The surface this nanobody covers on its target, a bacterial RidA family protein, is a helical stretch where aromatic side chains and a proline sit beside several acidic residues, with loops at its edge.

Target sequence: MKKVIAAPKAPAPKGAYSQGVVAAAPQLYVSAQGPIDPETGAVVGETFAGQLERALLNVQAVVEAAGATLADVVKVTVFLADWSYFPEMDEIYGRFFPQPYPARTPVKMDIPMGLVMVDAVVALP

Starting nanobody: QVQLQESGGGLVQPGGSLRLSCAASGTILSSHSNGWYRQAPGKERELVASILRQGGLYYAESVEGRFTISRDNVKNTLYLQMNSLKPEDTAMYYCRDYGTESWGQGTQVTVSS

The predicted pose of the binder on its target:
Amino acid sequence: MKKVIAAPKAPAPKGAYSQGVVAAAPQLYVSAQGPIDPETGAVVGETFAGQLERALLNVQAVVEAAGATLADVVKVTVFLADWSYFPEMDEIYGRFFPQPYPARTPVKMDIPMGLVMVDAVVALP
Amino acid sequence: QVQLQESGGGLVQPGGSLRLSCAASGTILSSHSNGWYRQAPGKERELVASILRQGGLYYAESVEGRFTISRDNVKNTLYLQMNSLKPEDTAMYYCRDYGTESWGQGTQVTVSS
Repeated sequence: MKKVIAAPKAPAPKGAYSQGVVAAAPQLYVSAQGPIDPETGAVVGETFAGQLERALLNVQAVVEAAGATLADVVKVTVFLADWSYFPEMDEIYGRFFPQPYPARTPVKMDIPMGLVMVDAVVALP
Repeated sequence: QVQLQESGGGLVQPGGSLRLSCAASGTILSSHSNGWYRQAPGKERELVASILRQGGLYYAESVEGRFTISRDNVKNTLYLQMNSLKPEDTAMYYCRDYGTESWGQGTQVTVSS
């Protein structure tokens, strides 16, 4: 069971994330998932939106293989090829994860294949 | 039917100001994140500024401190206040609603002496 923290002495969230999440459960650590089609091994599409959706579906598949759901995700790191993708990421991400949102760290970095990667930490039910 | 209608572009001297408006119908802008993009001739369309659904703001480095994005939720209108305009800001400016993946048709901004 995850518990969302809303600290009035810290800035309120300005996107699809929680300030913090407390969980007491065994943890699943999901490796960063790129926008890779699991059947072909190729990067899916050219658009940021399509690639992010694929990366998120890959995370979801790992979460579900462990017997959990996206509601059990407590922390996500989103790796972006460029900060200009952040508003589009936040919109798609916010529709993908149920509320209450996981804690989230966005990072800009050179990504060898694709525009985005996503990892996660899950509190197993 | 989602429609986004930009206005407020025009010709202005360097150092001048313009305010762009994007009136929306068929969507509620405050239910989504929204943004302004621009495209100069021969260049790719680039993000200029955005306002996230939950209020977060983003500005491209080239415009930070000079441009201000805002949204009037009663009028369902997105704004871009552009101050201290430079010739490099010359472009067609487009409004985008991320939730519906909708774009306006654009408004031209030209900065020249």

Structures and outcomes here are computed rather than measured, so read every binding effect as a prediction. Residues are numbered sequentially along each chain, not by an antibody scheme. All mutations are in the binder, and each design is built from and compared with the best so far, called the reference.

Q: Is the L52E, Y98N design predicted to bind worse than the starting nanobody?

A: Yes, worse. Leu52 in CDR2 rests against target Phe86, Pro87 and Asp90, and Tyr98 in CDR3 against target Pro87, Glu88 and Glu91. The mutant cannot be placed reliably. A negative charge near Asp90 or the missing aromatic ring could each be responsible.

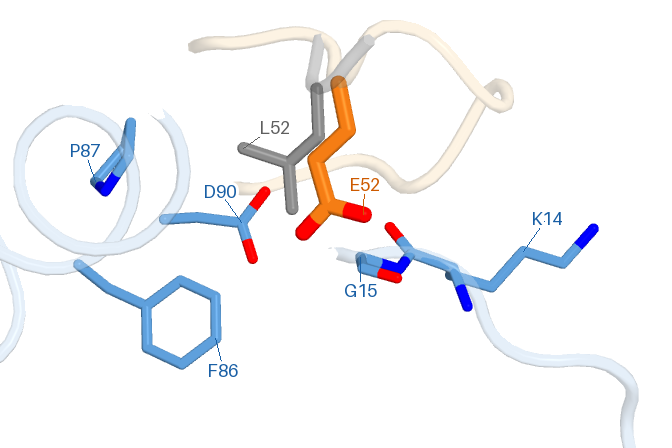
L52E is overlaid on the earlier pose near target Phe86, Pro87 and Asp90, with the old side chain gray, the new one orange and target residues blue. Only one of the repeated predictions is pictured each time, with dashes for its possible hydrogen bonds; the description keeps to bonds found in a majority of the models.

Q: Does S33D with G55D sacrifice predicted binding strength?

A: Yes, strength is sacrificed. Ser33 in CDR1 hydrogen-bonds to target Glu91 through its backbone and side chain, while Gly55 in CDR2 only grazes target Lys14. The new pose is uncertain. Aspartate may be repelled by Glu91, but the mutations' effects cannot be separated.

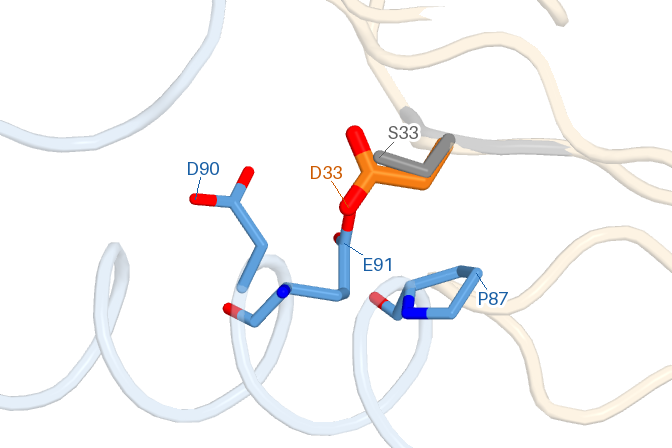
S33D is overlaid on the earlier pose beside target Pro87, Asp90 and Glu91.

Q: Is the Q54N design expected to bind more tightly than the reference?

A: No; predicted binding is weaker. Gln54 in CDR2 lies against target Lys14 and Gly15 and hydrogen-bonds to the Gly15 backbone. Asparagine keeps the amide but is one carbon shorter, so it may fall short of that loop, though no dependable pose confirms this.

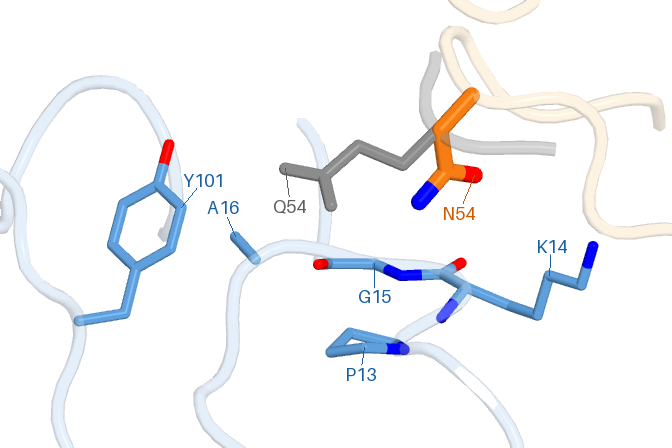
Q54N is shown with target Pro13, Lys14, Gly15 and Ala16.

Q: Should I expect L52Y with R53Y to boost binding?

A: No, expect a decline. Binder Leu52 sits against target Phe86 and Pro87, and its CDR2 neighbor Arg53 hydrogen-bonds to target Tyr101. Where the tyrosines settle is unclear. Crowding at position 52 and the loss of a positive charge near an acidic surface are both plausible costs.

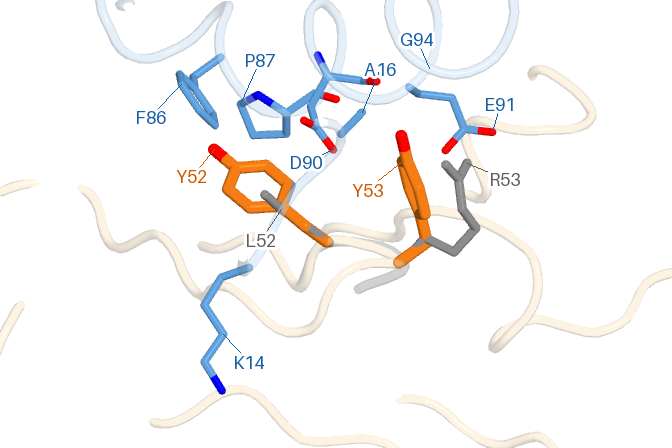
L52Y and R53Y are overlaid on the earlier pose near target Phe86, Pro87, Asp90 and Glu91.

Q: Does H32N reduce predicted binding to the target?

A: No, it increases it, and this design becomes the reference. Histidine and asparagine at this CDR1 position both merely brush target Glu91, so their contacts do not explain the gain.

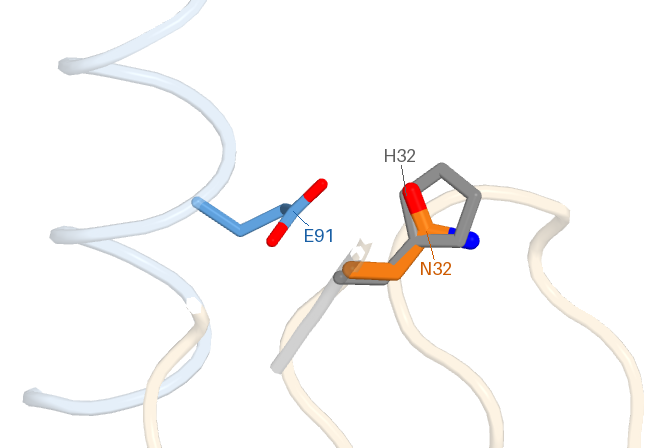
H32N is shown beside target Glu91.

Q: Is the L52K design predicted to bind worse than the reference?

A: Yes, far worse. The leucine against target Phe86, Pro87 and Asp90 gives way to a lysine that cannot be positioned with confidence. A positive charge might seem suited to Asp90, but the result suggests that nonpolar contact matters more here.

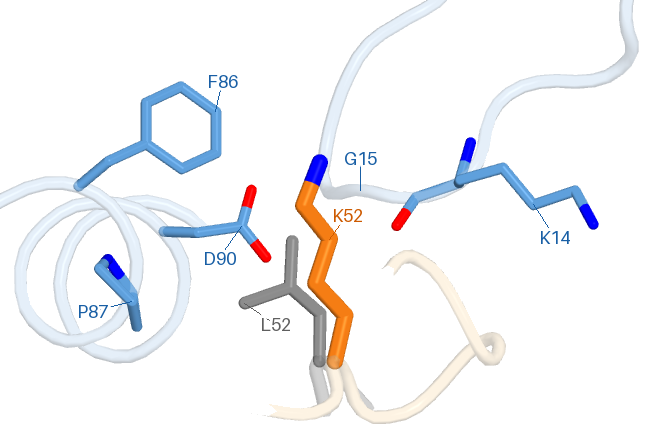
L52K is overlaid on the earlier pose near target Phe86, Pro87 and Asp90.

Q: Does S33N with R53Q sacrifice predicted binding strength?

A: No, strength improves, and both mutations join H32N in the reference. Binder Ser33 bonds only to target Glu91. Asn33 keeps the backbone hydrogen bond, leans against Glu91, and adds hydrogen bonds to target Asp90 and the Pro87 backbone. Binder Arg53, by now in a salt bridge with Glu91, becomes a glutamine with no lasting contact, while binder Gln54 regains a bond to the target Gly15 backbone. Asparagine's wider reach may drive the gain, but this pair alone cannot establish that.

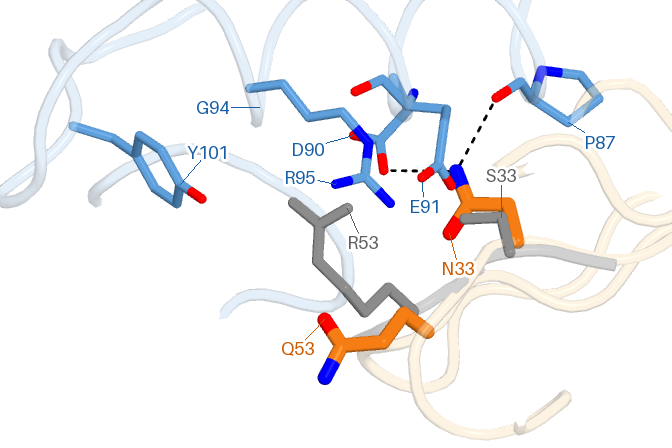
S33N and R53Q are shown with target Pro87, Asp90, Glu91 and Tyr101.

Q: Is the G55S, R96Y design expected to bind more tightly than the reference?

A: No; predicted binding is much weaker. Binder Gly55 skims target Lys14, and Arg96 in CDR3 forms a salt bridge with target Glu88. The mutant has no trustworthy pose. Glycine may permit a CDR2 turn that serine strains, but with the salt bridge also removed, the cause stays open.

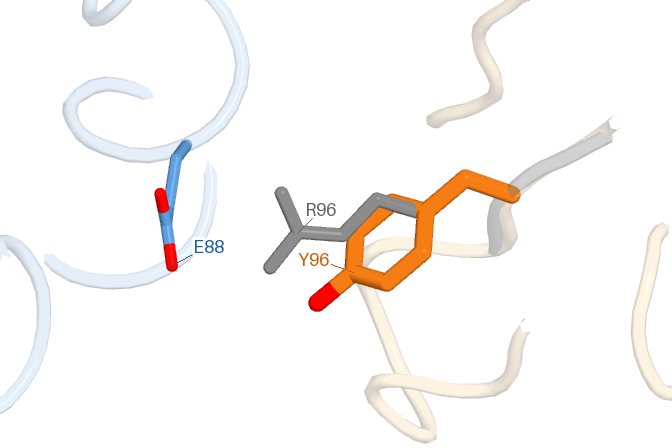
R96Y is overlaid on the earlier pose beside target Glu88.

Q: Should I expect Q53R with R96Y to boost binding?

A: Yes, a boost is likely. Unlike glutamine, the restored binder Arg53 forms a salt bridge with target Glu91 and a hydrogen bond to target Tyr101. Binder Tyr96 gives up the bridge to target Glu88 and finds no stable partner. That bridge thus appears dispensable here, casting suspicion on G55S in the previous design, although tyrosine itself is not shown to help. The reference now carries H32N, S33N and R96Y.

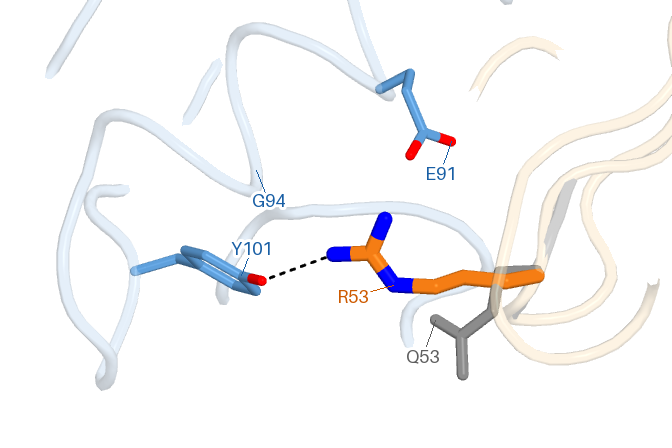
Q53R is shown with target Glu91, Gly94 and Tyr101.

Q: Does R53I reduce predicted binding to the target?

A: Yes, it reduces it. Arginine's links to target Glu91 and Tyr101 disappear, leaving isoleucine in faint contact with Glu91. A short, nonpolar side chain can supply neither the charge nor the hydrogen bond, which probably explains the loss.

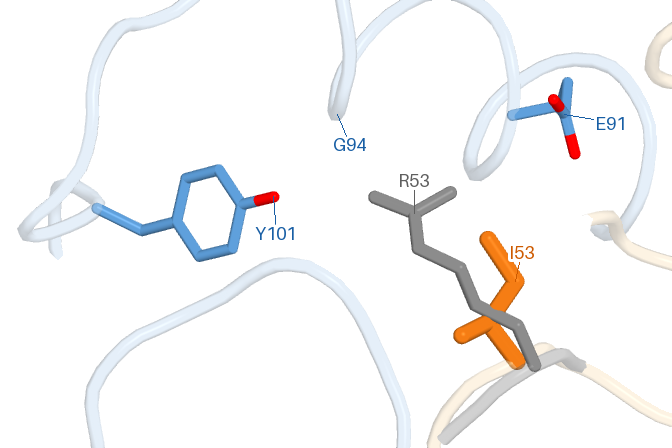
R53I is shown with target Glu91, Gly94 and Tyr101.

Q: Is the S50A, G56S design predicted to bind worse than the reference?

A: Yes, worse. In CDR2, Ala50 touches target Pro87 as serine does. Binder Gly56 makes a backbone-to-backbone hydrogen bond with target Lys14, whereas Ser56 bonds to that backbone through its side chain and presses against the residue. Binder Asn33 also loses its packing against target Glu91. This hints at a shifted fit, which either mutation could cause.

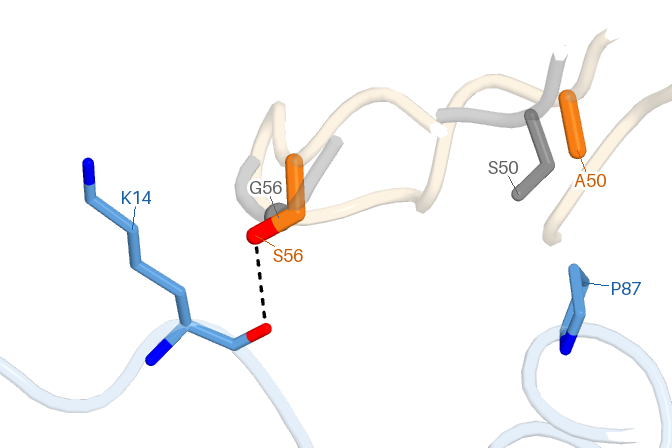
G56S and S50A are shown with target Lys14 and Pro87.

Q: Does N33S sacrifice predicted binding strength?

A: Yes, a great deal of it. Serine still hydrogen-bonds to target Glu91, but the bonds to target Asp90 and the Pro87 backbone vanish, and a new contact between binder Tyr58 and Pro87 does not compensate. This reversal isolates position 33 and suggests that the longer amide matters because it ties several helix residues to CDR1.

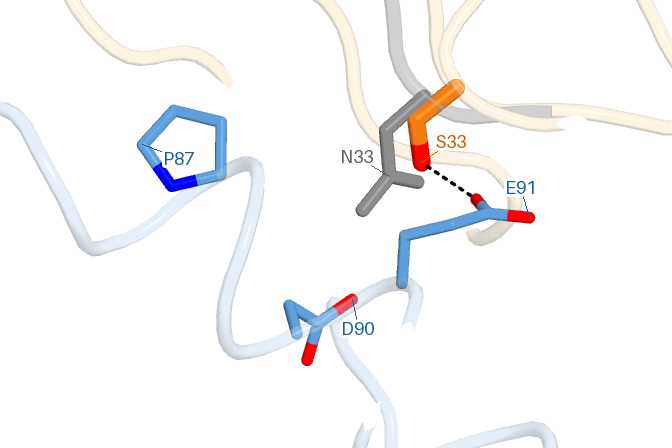
N33S is shown with target Pro87, Asp90 and Glu91.

Q: Is the L52F design expected to bind more tightly than the reference?

A: No; predicted binding is weaker. Phenylalanine meets target Phe86, Pro87 and Asp90 just as leucine does, and binder Tyr58 gains contact with Pro87, so no lost contact explains the decline. Leucine's size and shape may matter as well as its nonpolar character.

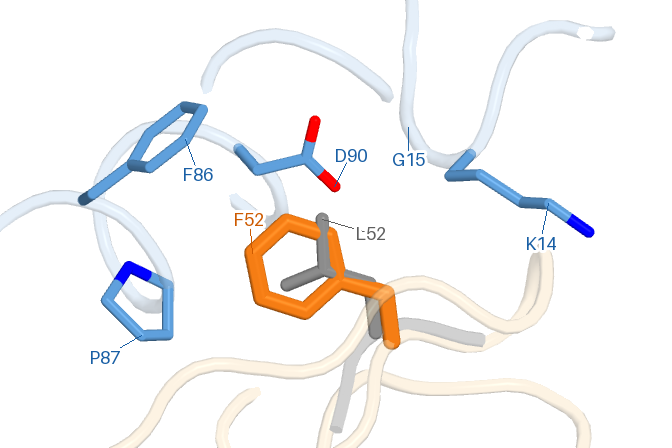
L52F is shown with target Phe86, Pro87 and Asp90.

Q: Should I expect N33S with G99D to boost binding?

A: No, expect a steep decline. The design gives up the Asn33 amide that bonds to target Pro87 and Asp90, and its placement is unresolved. Gly99 in CDR3 lightly touches target Glu91 and Arg95. Since N33S is very costly alone, the aspartate's share is unknown.

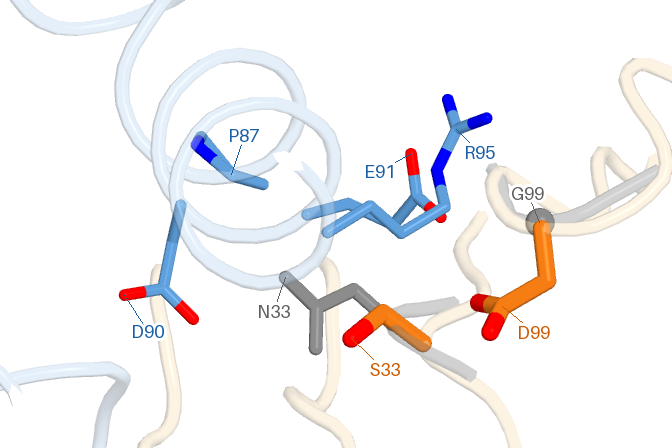
N33S and G99D are shown with target Pro87, Asp90, Glu91 and Arg95.

Q: Does Y58D with G99Y reduce predicted binding to the target?

A: Yes, it reduces it sharply. Tyr58 in CDR2 lies against target Trp83 and Ser84, while binder Gly99 sits at the fringe of target Glu91 and Arg95. No reliable arrangement emerges for the mutant. Losing aromatic contact at 58, adding bulk at 99, or both may be to blame.

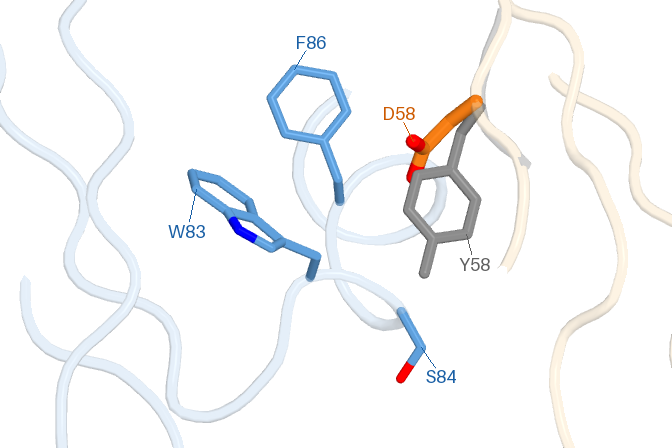
Y58D is overlaid on the earlier pose near target Trp83, Ser84 and Phe86.

Q: Is the N33S, Q54K design predicted to bind worse than the reference?

A: Yes, far worse. Binder Ser33 again bonds only to target Glu91, while Lys54 keeps glutamine's contacts with target Lys14 and Gly15. Binder Arg53 loses its bond to target Tyr101, and binder Tyr58 picks up target Pro87. N33S could account for a drop this large, so the lysine's effect is unclear.

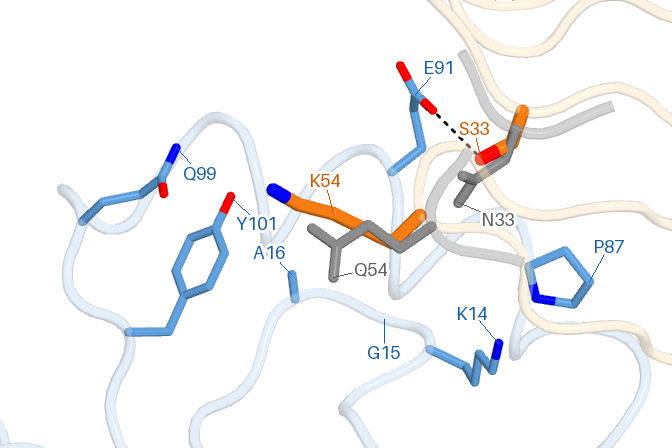
Q54K and N33S are shown with target Lys14, Gly15, Pro87, Glu91 and Tyr101.

The best design overall carries H32N, S33N and R96Y. It is predicted to bind far better than the starting nanobody, with moderate confidence in its modeled interface.

Final sequence: QVQLQESGGGLVQPGGSLRLSCAASGTILSSNNNGWYRQAPGKERELVASILRQGGLYYAESVEGRFTISRDNVKNTLYLQMNSLKPEDTAMYYCYDYGTESWGQGTQVTVSS

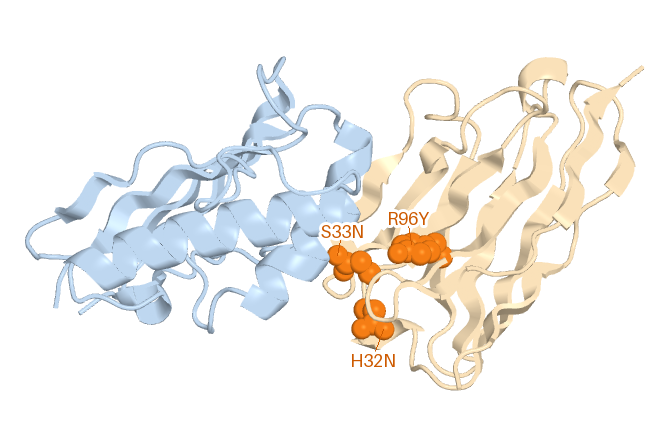
The whole final complex shows the target in pale blue and the binder in pale orange, with the H32N, S33N and R96Y side chains as orange spheres.

The predictions favor a binder that meets the acidic part of the target helix with hydrogen bonds and a well-placed positive charge. Binder Asn33 has the strongest support, reaching target Pro87, Asp90 and Glu91, while binder Arg53 links target Glu91 and Tyr101. Asparagine is also favored at position 32, for reasons the contacts do not reveal, and a salt bridge from position 96 appears optional.

Against target Phe86 and Pro87, the predictions prefer leucine at binder position 52 to the charged and aromatic replacements tried. Binder Tyr58 and Tyr98 lay their rings along the helix, though each is changed only alongside another mutation. At the target's Lys14 and Gly15 loop, glutamine is favored over asparagine at binder position 54 and, less certainly, glycine at 55 and 56. The clearest changes to avoid are shortening the binder's Asn33 or Gln54, putting charge or a ring at 52, and trading Arg53 for a nonpolar side chain.